The binder, a nanobody, covers a largely helical surface on a ferritin-like domain-containing protein from Cellvibrio. Small alanines and exposed aromatic rings lie there among charged and polar side chains, and all three CDRs and part of the framework reach them.

Target sequence: MKTETNEHLVDWLRDAHAMENQMETLLKGQFERIEHYVELKAAIQAHLEATRSHQVSVRNSIERLGGDTSAIKDLGAKIMATGQNLVGTAMSDEVIKGAMTLYIFTHVAISSYSVLSSAADFYGDADVKHICEAALDDEIGMSKWLEKELPQLTQAFLTRTITSSDSASR

Starting binder sequence: QVQLQESGGGLVQAGGSLRLSCAASGTIDRIKNMGWYRQAPGKEREFVATIGSEGEKFYADSVKGRFTISRDNAKNTVYLQMNSLKPEDTAVYYCAVLLSRSLPYFYWGQGTQVTVSS

Co-folded model of the target and the binder:
Amino acid sequence: MKTETNEHLVDWLRDAHAMENQMETLLKGQFERIEHYVELKAAIQAHLEATRSHQVSVRNSIERLGGDTSAIKDLGAKIMATGQNLVGTAMSDEVIKGAMTLYIFTHVAISSYSVLSSAADFYGDADVKHICEAALDDEIGMSKWLEKELPQLTQAFLTRTITSSDSASR
Amino acid sequence: QVQLQESGGGLVQAGGSLRLSCAASGTIDRIKNMGWYRQAPGKEREFVATIGSEGEKFYADSVKGRFTISRDNAKNTVYLQMNSLKPEDTAVYYCAVLLSRSLPYFYWGQGTQVTVSS
């Protein structure tokens, strides 16, 4: 039944779409709440745009392959439940926990699209391969930026806790 | 690799309007979002508005309904229309752009002064 031939490809595209829905929720929440870390806020907005572009591309691929997109919300709920332990809101270090959570989620995305890219090669689907590689570039770029930014963000946070505690958390 | 030229600041009475412009030049085919930020004396730089490459707009709560961000992709220029200006809008306004996809890098303009007299 591998000659129904792209069953795993469609299933994994659905998983990626659900992951991107959770990424969007995370990015929107953080964007709205960040007040004093303007470069992080701008990077989050740009990645939100990338996430929405990925959602469109992945949905179009699922539909092209004859897949149903109606179950994606249920899968997203399972991924969201796992991710909720990583999301910090209304905490004194919310911006730090938020950045850490986002960094982790970029690697979830990297792993998802890496698997999909390899599956696209196996099934000979050049269109899926292309969208996976574009998404990988976006996620790798964001992950590298966050890795560089986390130490600087930590120093800014700690400095604010000493000098302007009301502006430190977000 | 990106240069930003802001214009349009100045002195205006409360209730008045100004339009800021910021033109980007250099390696501009990778600009994803463009935005406006402001810094009043003794305060930290704060977010005012951003606009993405697909045109989605975001505003700080303090300026919603009064300020409108727009962008001309052909000219690589971002605008901020500021209406119903208040003395608390007095600040240096900075344009900023974010390059996409590779390691994100922020380019800041030198700022333009907006002064709102009561």
């Amino acid at each position: 039944m591998k000659t129904e031939t792209n069953e795993h490809l469609v299933d994994w595209l659905r998983d990626a779409h659900a992951m991107e829905n959770q990424m969007e929720t995370l990015l929107k929440g953080q964007f709205e709440r960040i007040e004093h870390y303007v470069e992080l806020k701008a990077a989050i907005q740009a990645h939100l745009e990338a996430t929405r572009s990925h959602q469109v591309s992945v949905r179009n691929s699922i539909e092209r392959l004859g897949g149903d997109t109606s179950a994606i919300k249920d899968l997203g709920a399972k991924i969201m439940a796992t991710g909720q332990n990583l999301v910090g809101t209304a905490m004194s270090d919310e911006v730090i926990k938020g950045a850490m959570t986002l960094y982790i989620f970029t690697h979830v995305a990297i792993s998802s699209y890496s698997v999909l890219s390899s599956a696209a090669d196996f099934y000979g689907d050049a269109d899926v391969k292309h969208i996976c590689e574009a998404a990988l570039d976006d996620e790798i770029g964001m992950s590298k930026w966050l890795e560089k930014e986390l130490p600087q963000l930590t120093q800014a946070f700690l400095t604010r806790t000493i000098t302007s505690s009301d502006s430190a958390s977000r | 690799q990106v240069q930003l030229q802001e214009s349009g600041g100045g002195l205006v009475q409360a209730g008045g309007s100004l339009r800021l412009s910021c033109a980007a030049s250099g390696t501009i085919d990778r600009i994803k979002n463009m935005g406006w930020y402001r810094q009043a004396p003794g305060k930290e730089r704060e977010f005012v508005a951003t606009i993405g490459s697909e045109g989605e707009k975001f505003y700080a709560d303090s300026v919603k309904g009064r300020f409108t961000i727009s962008r001309d992709n052909a000219k690589n220029t971002v605008y901020l229309q500021m209406n119903s200006l208040k003395p608390e809008d007095t600040a240096v306004y900075y344009c900023a752009v974010l390059l996409s996809r590779s390691l994100p890098y922020f380019y800041w303009g030198q700022g333009t002064q907006v002064t709102v007299s009561s």

Every structure and every effect on binding described here comes from computation, not experiment. Residues are numbered sequentially along each chain, not by an antibody scheme. Mutations are always in the binder, and each variant is built on and compared with the reference, the best design so far.

## Positions 52 and 58

In CDR2, the backbone of G52 hydrogen-bonds to target E49, while F58 rests against target F31 and Q45. Is binding diminished in the G52->R + F58->L variant?

Yes, it is predicted to fall sharply. No reliable bound structure emerges, so whether the long arginine or the lost aromatic ring is responsible remains open.

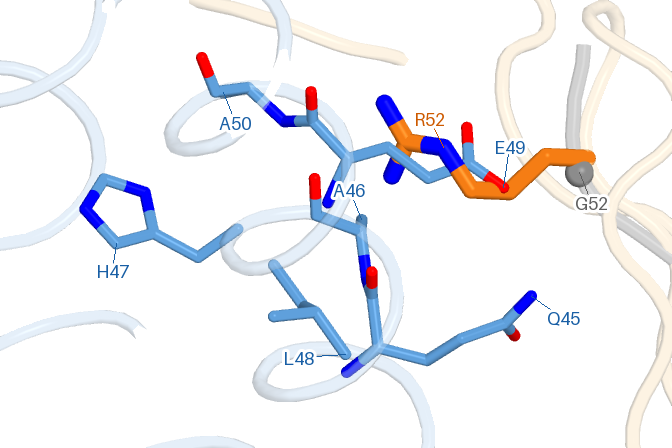
G52->R laid onto the earlier pose near target Q45, A46 and E49, with the old side chain gray, the new one orange and target residues blue. Here and below, any dashes link polar atoms that lie close in one sampled model; the description keeps to bonds found in a majority of the models.

## Positions 52, 103 and 104

G52 bonds to target E49, and in CDR3, L103 grazes target G141 and K144 while P104 lies against target W145. Were the binder to carry G52->A + L103->R + P104->S, how would it fare?

Likely far worse than the reference, with no trustworthy pose. Serine may cover the tryptophan poorly, and arginine may be repelled by the lysine, but the effects cannot be separated.

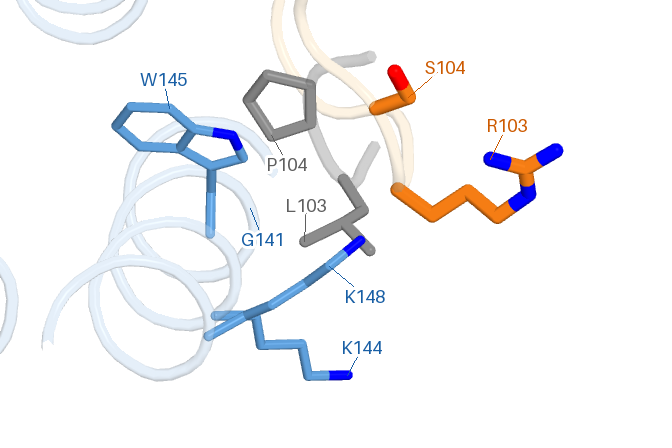
P104->S and L103->R laid onto the earlier pose beside target G141, K144, W145 and K148.

## Positions 33 and 98

N33 in CDR1 hydrogen-bonds to target Q45 and the backbone of target A42. Both it and L98 in CDR3 touch target A46. Would the binder bind better or worse after N33->D + L98->V?

Much worse, the prediction says, and its placement becomes uncertain. Aspartate lacks asparagine's hydrogen-bond donor and brings a charge to an alanine-rich patch, which the shorter valine may also struggle to reach.

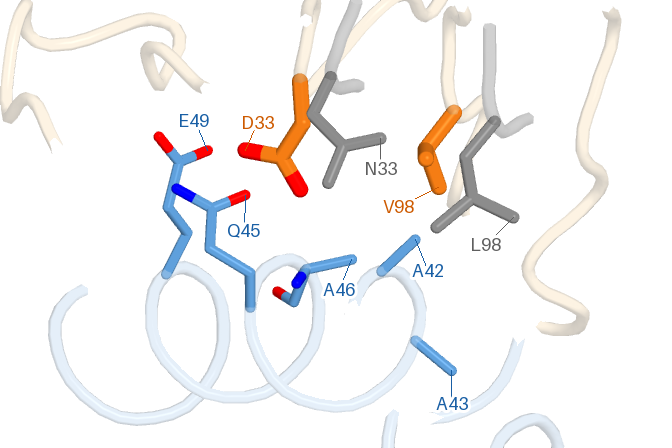
N33->D and L98->V with target A42, A43, Q45, A46 and E49.

## Positions 52 and 106

G52 bonds to target E49, and F106 in CDR3 spans target E39, A42, A43 and W145. Should G52->S + F106->H be considered a gain-of-binding variant?

No, a large loss is computed, without a dependable structure. Histidine may be too polar for this mostly nonpolar niche, though the serine could also contribute.

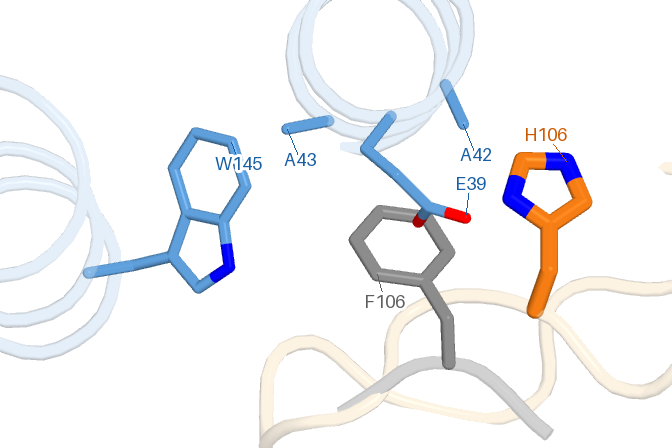
F106->H among target E39, A42, A43 and W145.

## Position 54

E54 in CDR2 only brushes target E49. Is binding diminished in the E54->S variant?

No, predicted binding is about the same. Serine is just as peripheral, suggesting that this side chain matters little here. The starting design remains the reference.

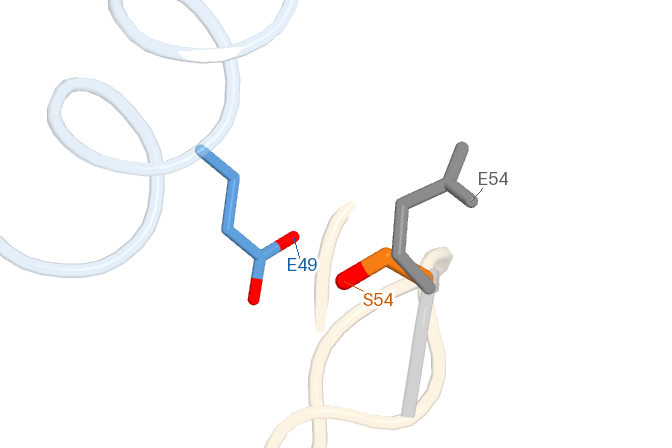
E54->S beside target E49.

## Position 104

P104 sits against target W145. Were the binder to carry P104->M, how would it fare?

Likely better than the reference. Methionine keeps the tryptophan contact and extends to target G141 and M142, while binder K32 gains a salt bridge to target D138. A longer, flexible nonpolar chain probably fills this surface more fully. The mutation is carried forward.

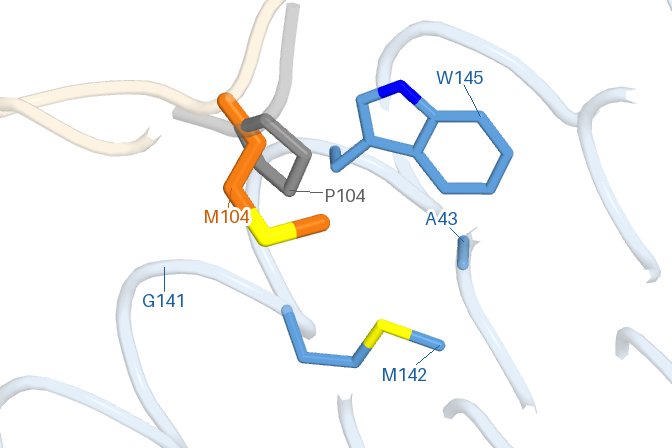
P104->M with target A43, G141, M142 and W145.

## Positions 33, 58 and 104

N33 hydrogen-bonds to target A42 and Q45, F58 touches target F31, Q45 and L48, and M104 covers target G141, M142 and W145. Would the binder bind better or worse after N33->L + F58->Y + M104->L?

Neither; modelled binding is similar. L33 nestles against target A42 and Q45, and binder T50 now bonds to that glutamine. Y58 bonds to target R52 but leaves L48, L104 gives up target G141, and binder S53 loses a bond to target E49. Gains and losses may cancel, and the reference stands.

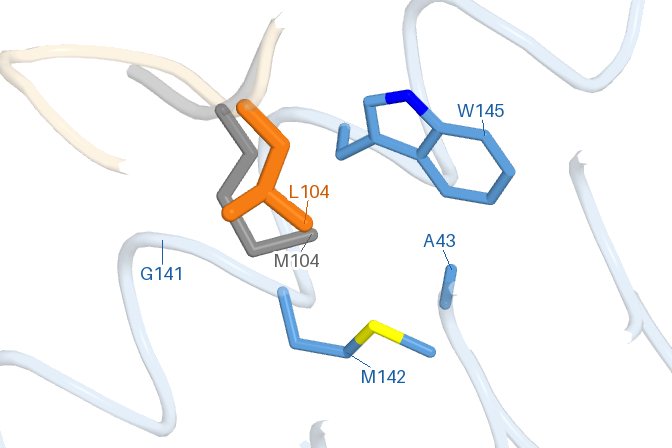
M104->L with target A43, G141, M142 and W145.

## Positions 33 and 52

N33 bonds to target A42 and Q45, while G52 now only skims target Q45 and E49. Should N33->L + G52->L be considered a gain-of-binding variant?

Yes, it is predicted to gain binding. L33 lies against target A42 and Q45, and L52 against target Q45 and E49. Binder T50 supplies a hydrogen bond to the glutamine, although binder S53 loses its backbone bond to the glutamate. The leucines plausibly bury the carbon stems of these polar residues. Both enter the reference.

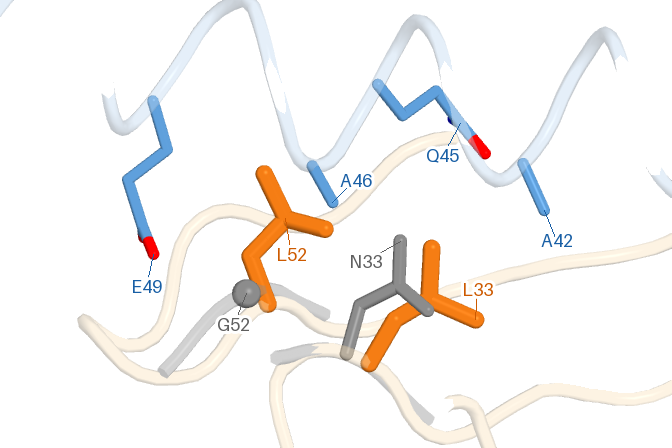
N33->L and G52->L with target A42, Q45, A46 and E49.

## Positions 54, 104 and 106

E54 touches target E49 and bonds to it through the backbone. M104 covers target A43, G141, M142 and W145, and F106 meets target E39, A42 and W145. Is binding diminished in the E54->S + M104->L + F106->I variant?

Yes, in the model it is diminished. S54 adds a hydrogen bond to target E49, but L104 retains only target M142 and W145, and I106 only target E39. Thinner coverage around the tryptophan may explain the loss in this version of CDR3.

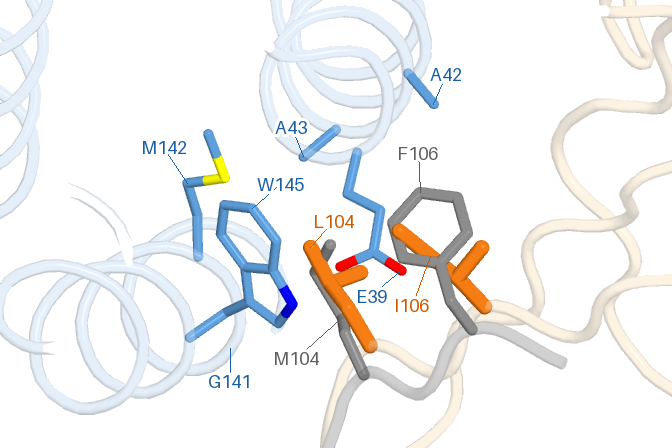
M104->L and F106->I with target E39, A42, A43, G141, M142 and W145.

## Positions 53, 56 and 98

Binder S53 hydrogen-bonds to target E49, E56 forms a salt bridge with target R52, and L98 is in faint contact with target A42, A43 and A46. Were the binder to carry S53->T + E56->N + L98->M, how would it fare?

Likely worse than the reference. T53 has no lasting contact, and N56 bonds to target E49 in place of the salt bridge. M98 settles on target A42 and A43, but this apparently fails to offset the lost polar interactions.

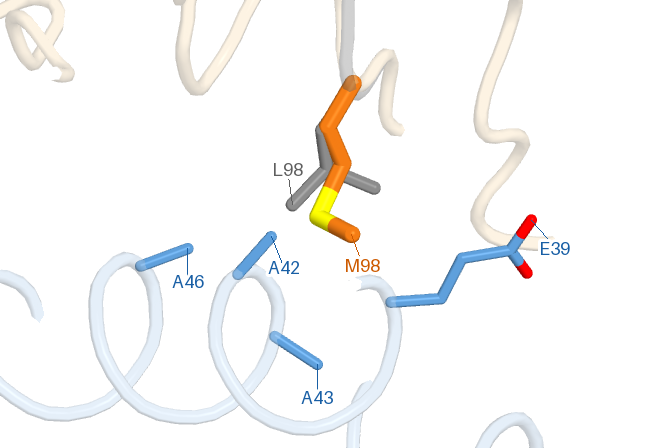
L98->M with target E39, A42, A43 and A46.

## Positions 33, 54 and 105

L33 rests on target A42 and Q45, E54 touches and bonds to target E49, and Y105 in CDR3 grazes target K148. Would the binder bind better or worse after L33->F + E54->R + Y105->T?

Far worse, by prediction. F33 keeps only target A42, R54 keeps the backbone bond but forms no salt bridge, and T105 makes no consistent contact. The rigid ring may fit less well than leucine, but these modest changes do not fully explain so large a drop.

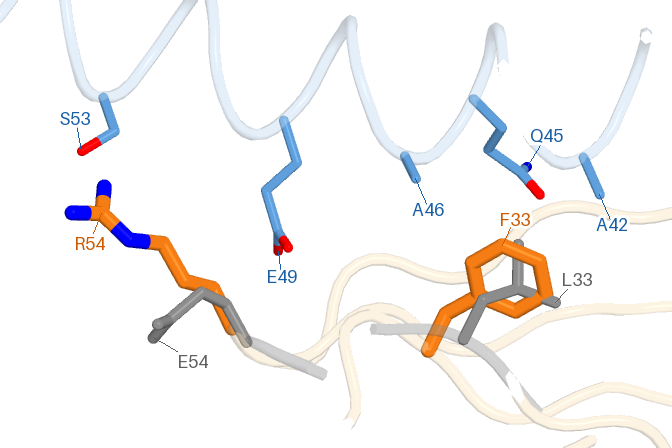
E54->R and L33->F with target A42, Q45, A46, E49 and S53.

## Positions 33, 53 and 58

L33 contacts target A42 and Q45, binder S53 bonds to target E49, and F58 lies on target F31 and Q45. Should L33->N + S53->Y + F58->L be considered a gain-of-binding variant?

No, it is expected to lose heavily, and no credible pose is found. Asparagine undoes part of an earlier improvement, tyrosine may be too bulky to replace serine, and leucine again removes the ring facing target F31. Any of these could matter.

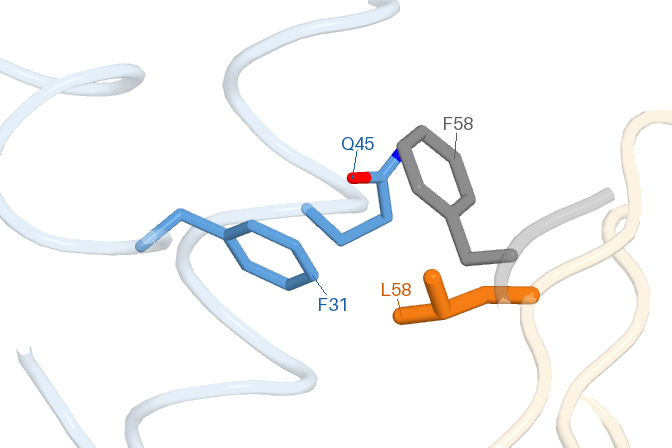
F58->L beside target F31 and Q45.

## Positions 102, 103 and 104

S102 has no persistent contact, L103 leans on target K144, and M104 covers target A43, G141, M142 and W145. Is binding diminished in the S102->G + L103->I + M104->L variant?

No; it is predicted to be enhanced. G102 lightly approaches target G141 and K144, I103 reaches both target K144 and W145, and L104 keeps just the tryptophan. Since M104->L has already appeared without a gain, the benefit may depend on its neighbors, with glycine perhaps letting the loop settle. All three are carried forward.

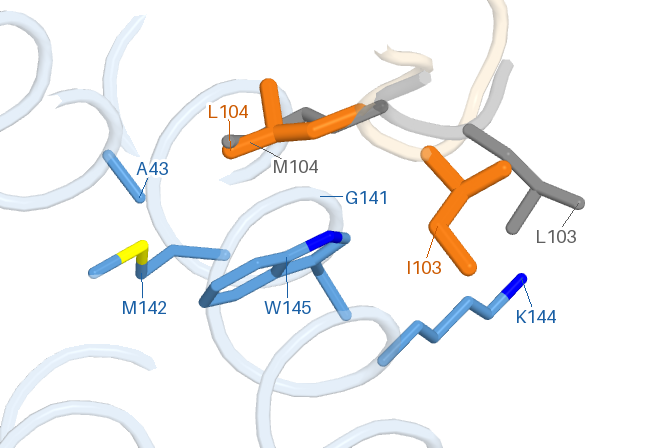
M104->L and L103->I with target A43, G141, M142, K144 and W145.

## Positions 52, 53 and 55

L52 lies against target Q45 and E49, binder S53 bonds to that glutamate, and G55 just brushes it. Were the binder to carry L52->V + S53->G + G55->A, how would it fare?

Likely worse than the reference. V52 keeps both partners, but G53 loses the hydrogen bond, A55 has no stable contact, and binder E54 lets go of target E49. A looser hold on the glutamate is a plausible cause.

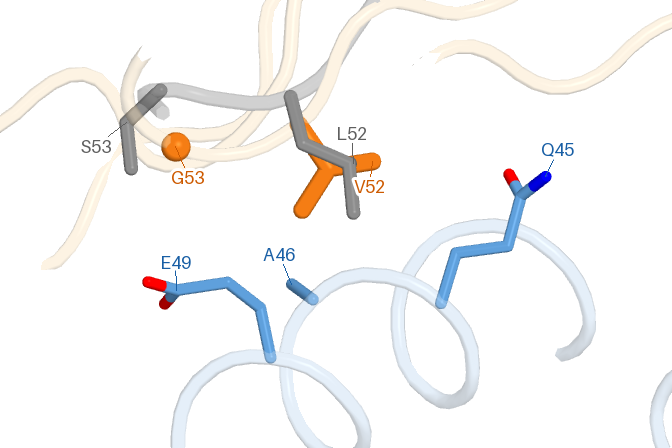
L52->V and S53->G with target Q45, A46 and E49.

## Positions 52, 58 and 103

L52 touches target Q45 and E49, F58 target F31 and Q45, and I103 target K144 and W145. Would the binder bind better or worse after L52->K + F58->L + I103->V?

Much worse, apparently, as the model cannot place it reliably. Each mutation trims or charges a nonpolar contact. Every variant with F58->L has fared badly, which casts suspicion on it, although it is never tested alone.

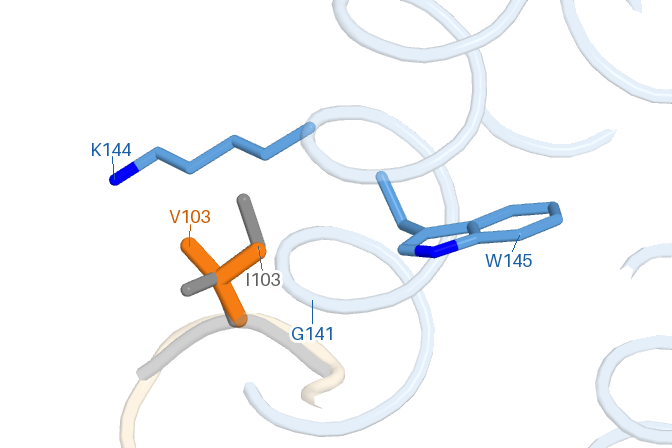
I103->V with target G141, K144 and W145.

## Positions 54, 102 and 106

E54 bonds to target E49 through its backbone despite their like charges, G102 skims target G141 and K144, and F106 contacts target E39, A42 and W145. Should E54->D + G102->F + F106->P be considered a gain-of-binding variant?

No, the predicted loss is large and the pose unresolved. A bulky ring replacing glycine and a proline constraining the backbone could each distort CDR3.

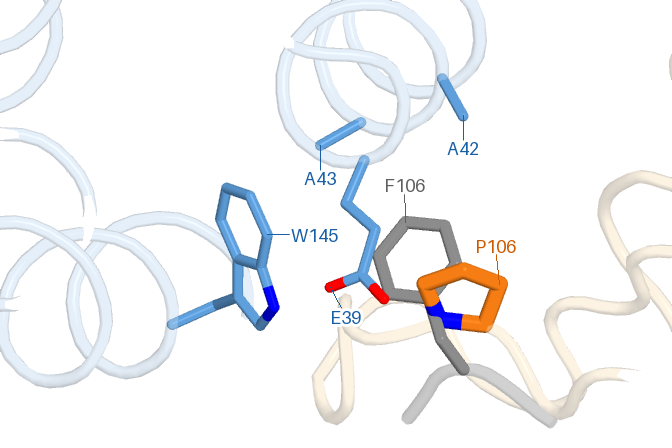
F106->P laid onto the earlier pose among target E39, A42, A43 and W145.

## Positions 32, 100 and 106

K32 in CDR1 forms a salt bridge with target D138, S100 has no regular partner, and F106 touches target E39, A42 and W145. Is binding diminished in the K32->L + S100->T + F106->I variant?

No; computed binding improves. L32 lies on target A46, E49 and A50, while binder R30 takes over the salt bridge. T100 grazes target D137, D138 and G141, and I106 holds target E39 and W145. Although CDR2 sheds some contacts, CDR1 seems to gain nonpolar coverage without sacrificing the charge pair. All three are kept.

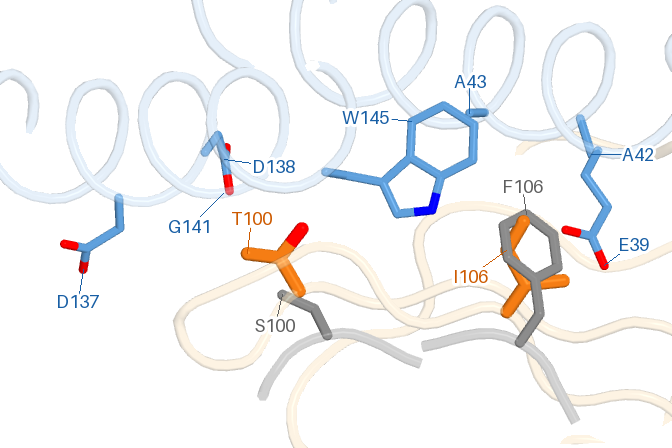
F106->I and S100->T with target E39, A42, A43, D137, D138, G141 and W145.

## Position 102

G102 lies at the fringe of target I140, G141 and K144. Were the binder to carry G102->A, how would it fare?

Likely far worse than the reference. A102 still grazes target G141 and K144, but farther away L33 leaves target A42 and binder S53 loses its backbone bond to target E49. The local contacts do not explain the drop. The loop may need a backbone shape that favors glycine, at least with its present neighbors.

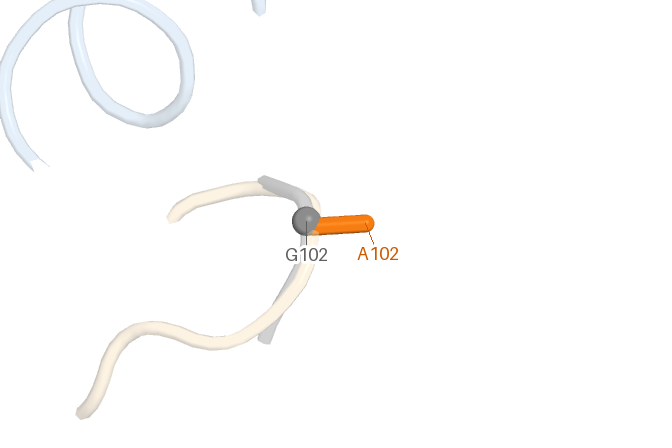
G102->A, with no target residue near enough to be drawn.

## What the target asks of a binder

The best design is the one completed by K32->L + S100->T + F106->I, and it also carries N33->L + G52->L + S102->G + L103->I + M104->L. It is predicted to bind far better than the starting design, with a confidently modelled interface.

Final binder sequence: QVQLQESGGGLVQAGGSLRLSCAASGTIDRILLMGWYRQAPGKEREFVATILSEGEKFYADSVKGRFTISRDNAKNTVYLQMNSLKPEDTAVYYCAVLLTRGILYIYWGQGTQVTVSS

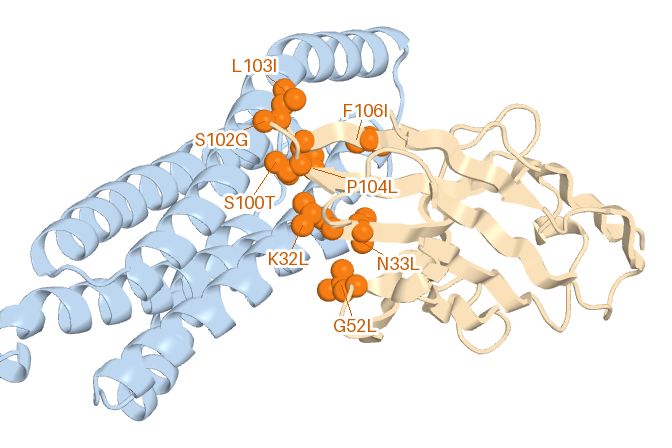
The final complex, with the target pale blue, the binder pale orange and side chains that differ from the start as orange spheres.

The predictions favor aliphatic side chains over the middle of this surface. Binder leucines 32, 33, 52 and 98 together cover target A42, Q45, A46, E49 and A50. Binder I103, L104 and I106 surround target W145, with L104 also making a backbone hydrogen bond to target G141. Binder F47 and F58 set aromatic rings against target F31, and Y37 covers target V38.

Polar partners complete the modelled interface. Binder R30, E44 and E56 form salt bridges with target D138, R160 and R52, respectively, while binder T50, S53 and W108 hydrogen-bond to target Q45, E49 and E39.

The clearest predicted warning is against replacing binder G102, where even alanine is costly. Evidence from combined mutations also argues against removing the ring at binder position 58, replacing serine at 53, placing charges at 33, 52 or 103, and putting polar residues at 104 or 106 or proline at 106. Because leucine 104 and isoleucine 106 appear in both improved and weakened variants, the predictions favor choosing the CDR3 residues as a set.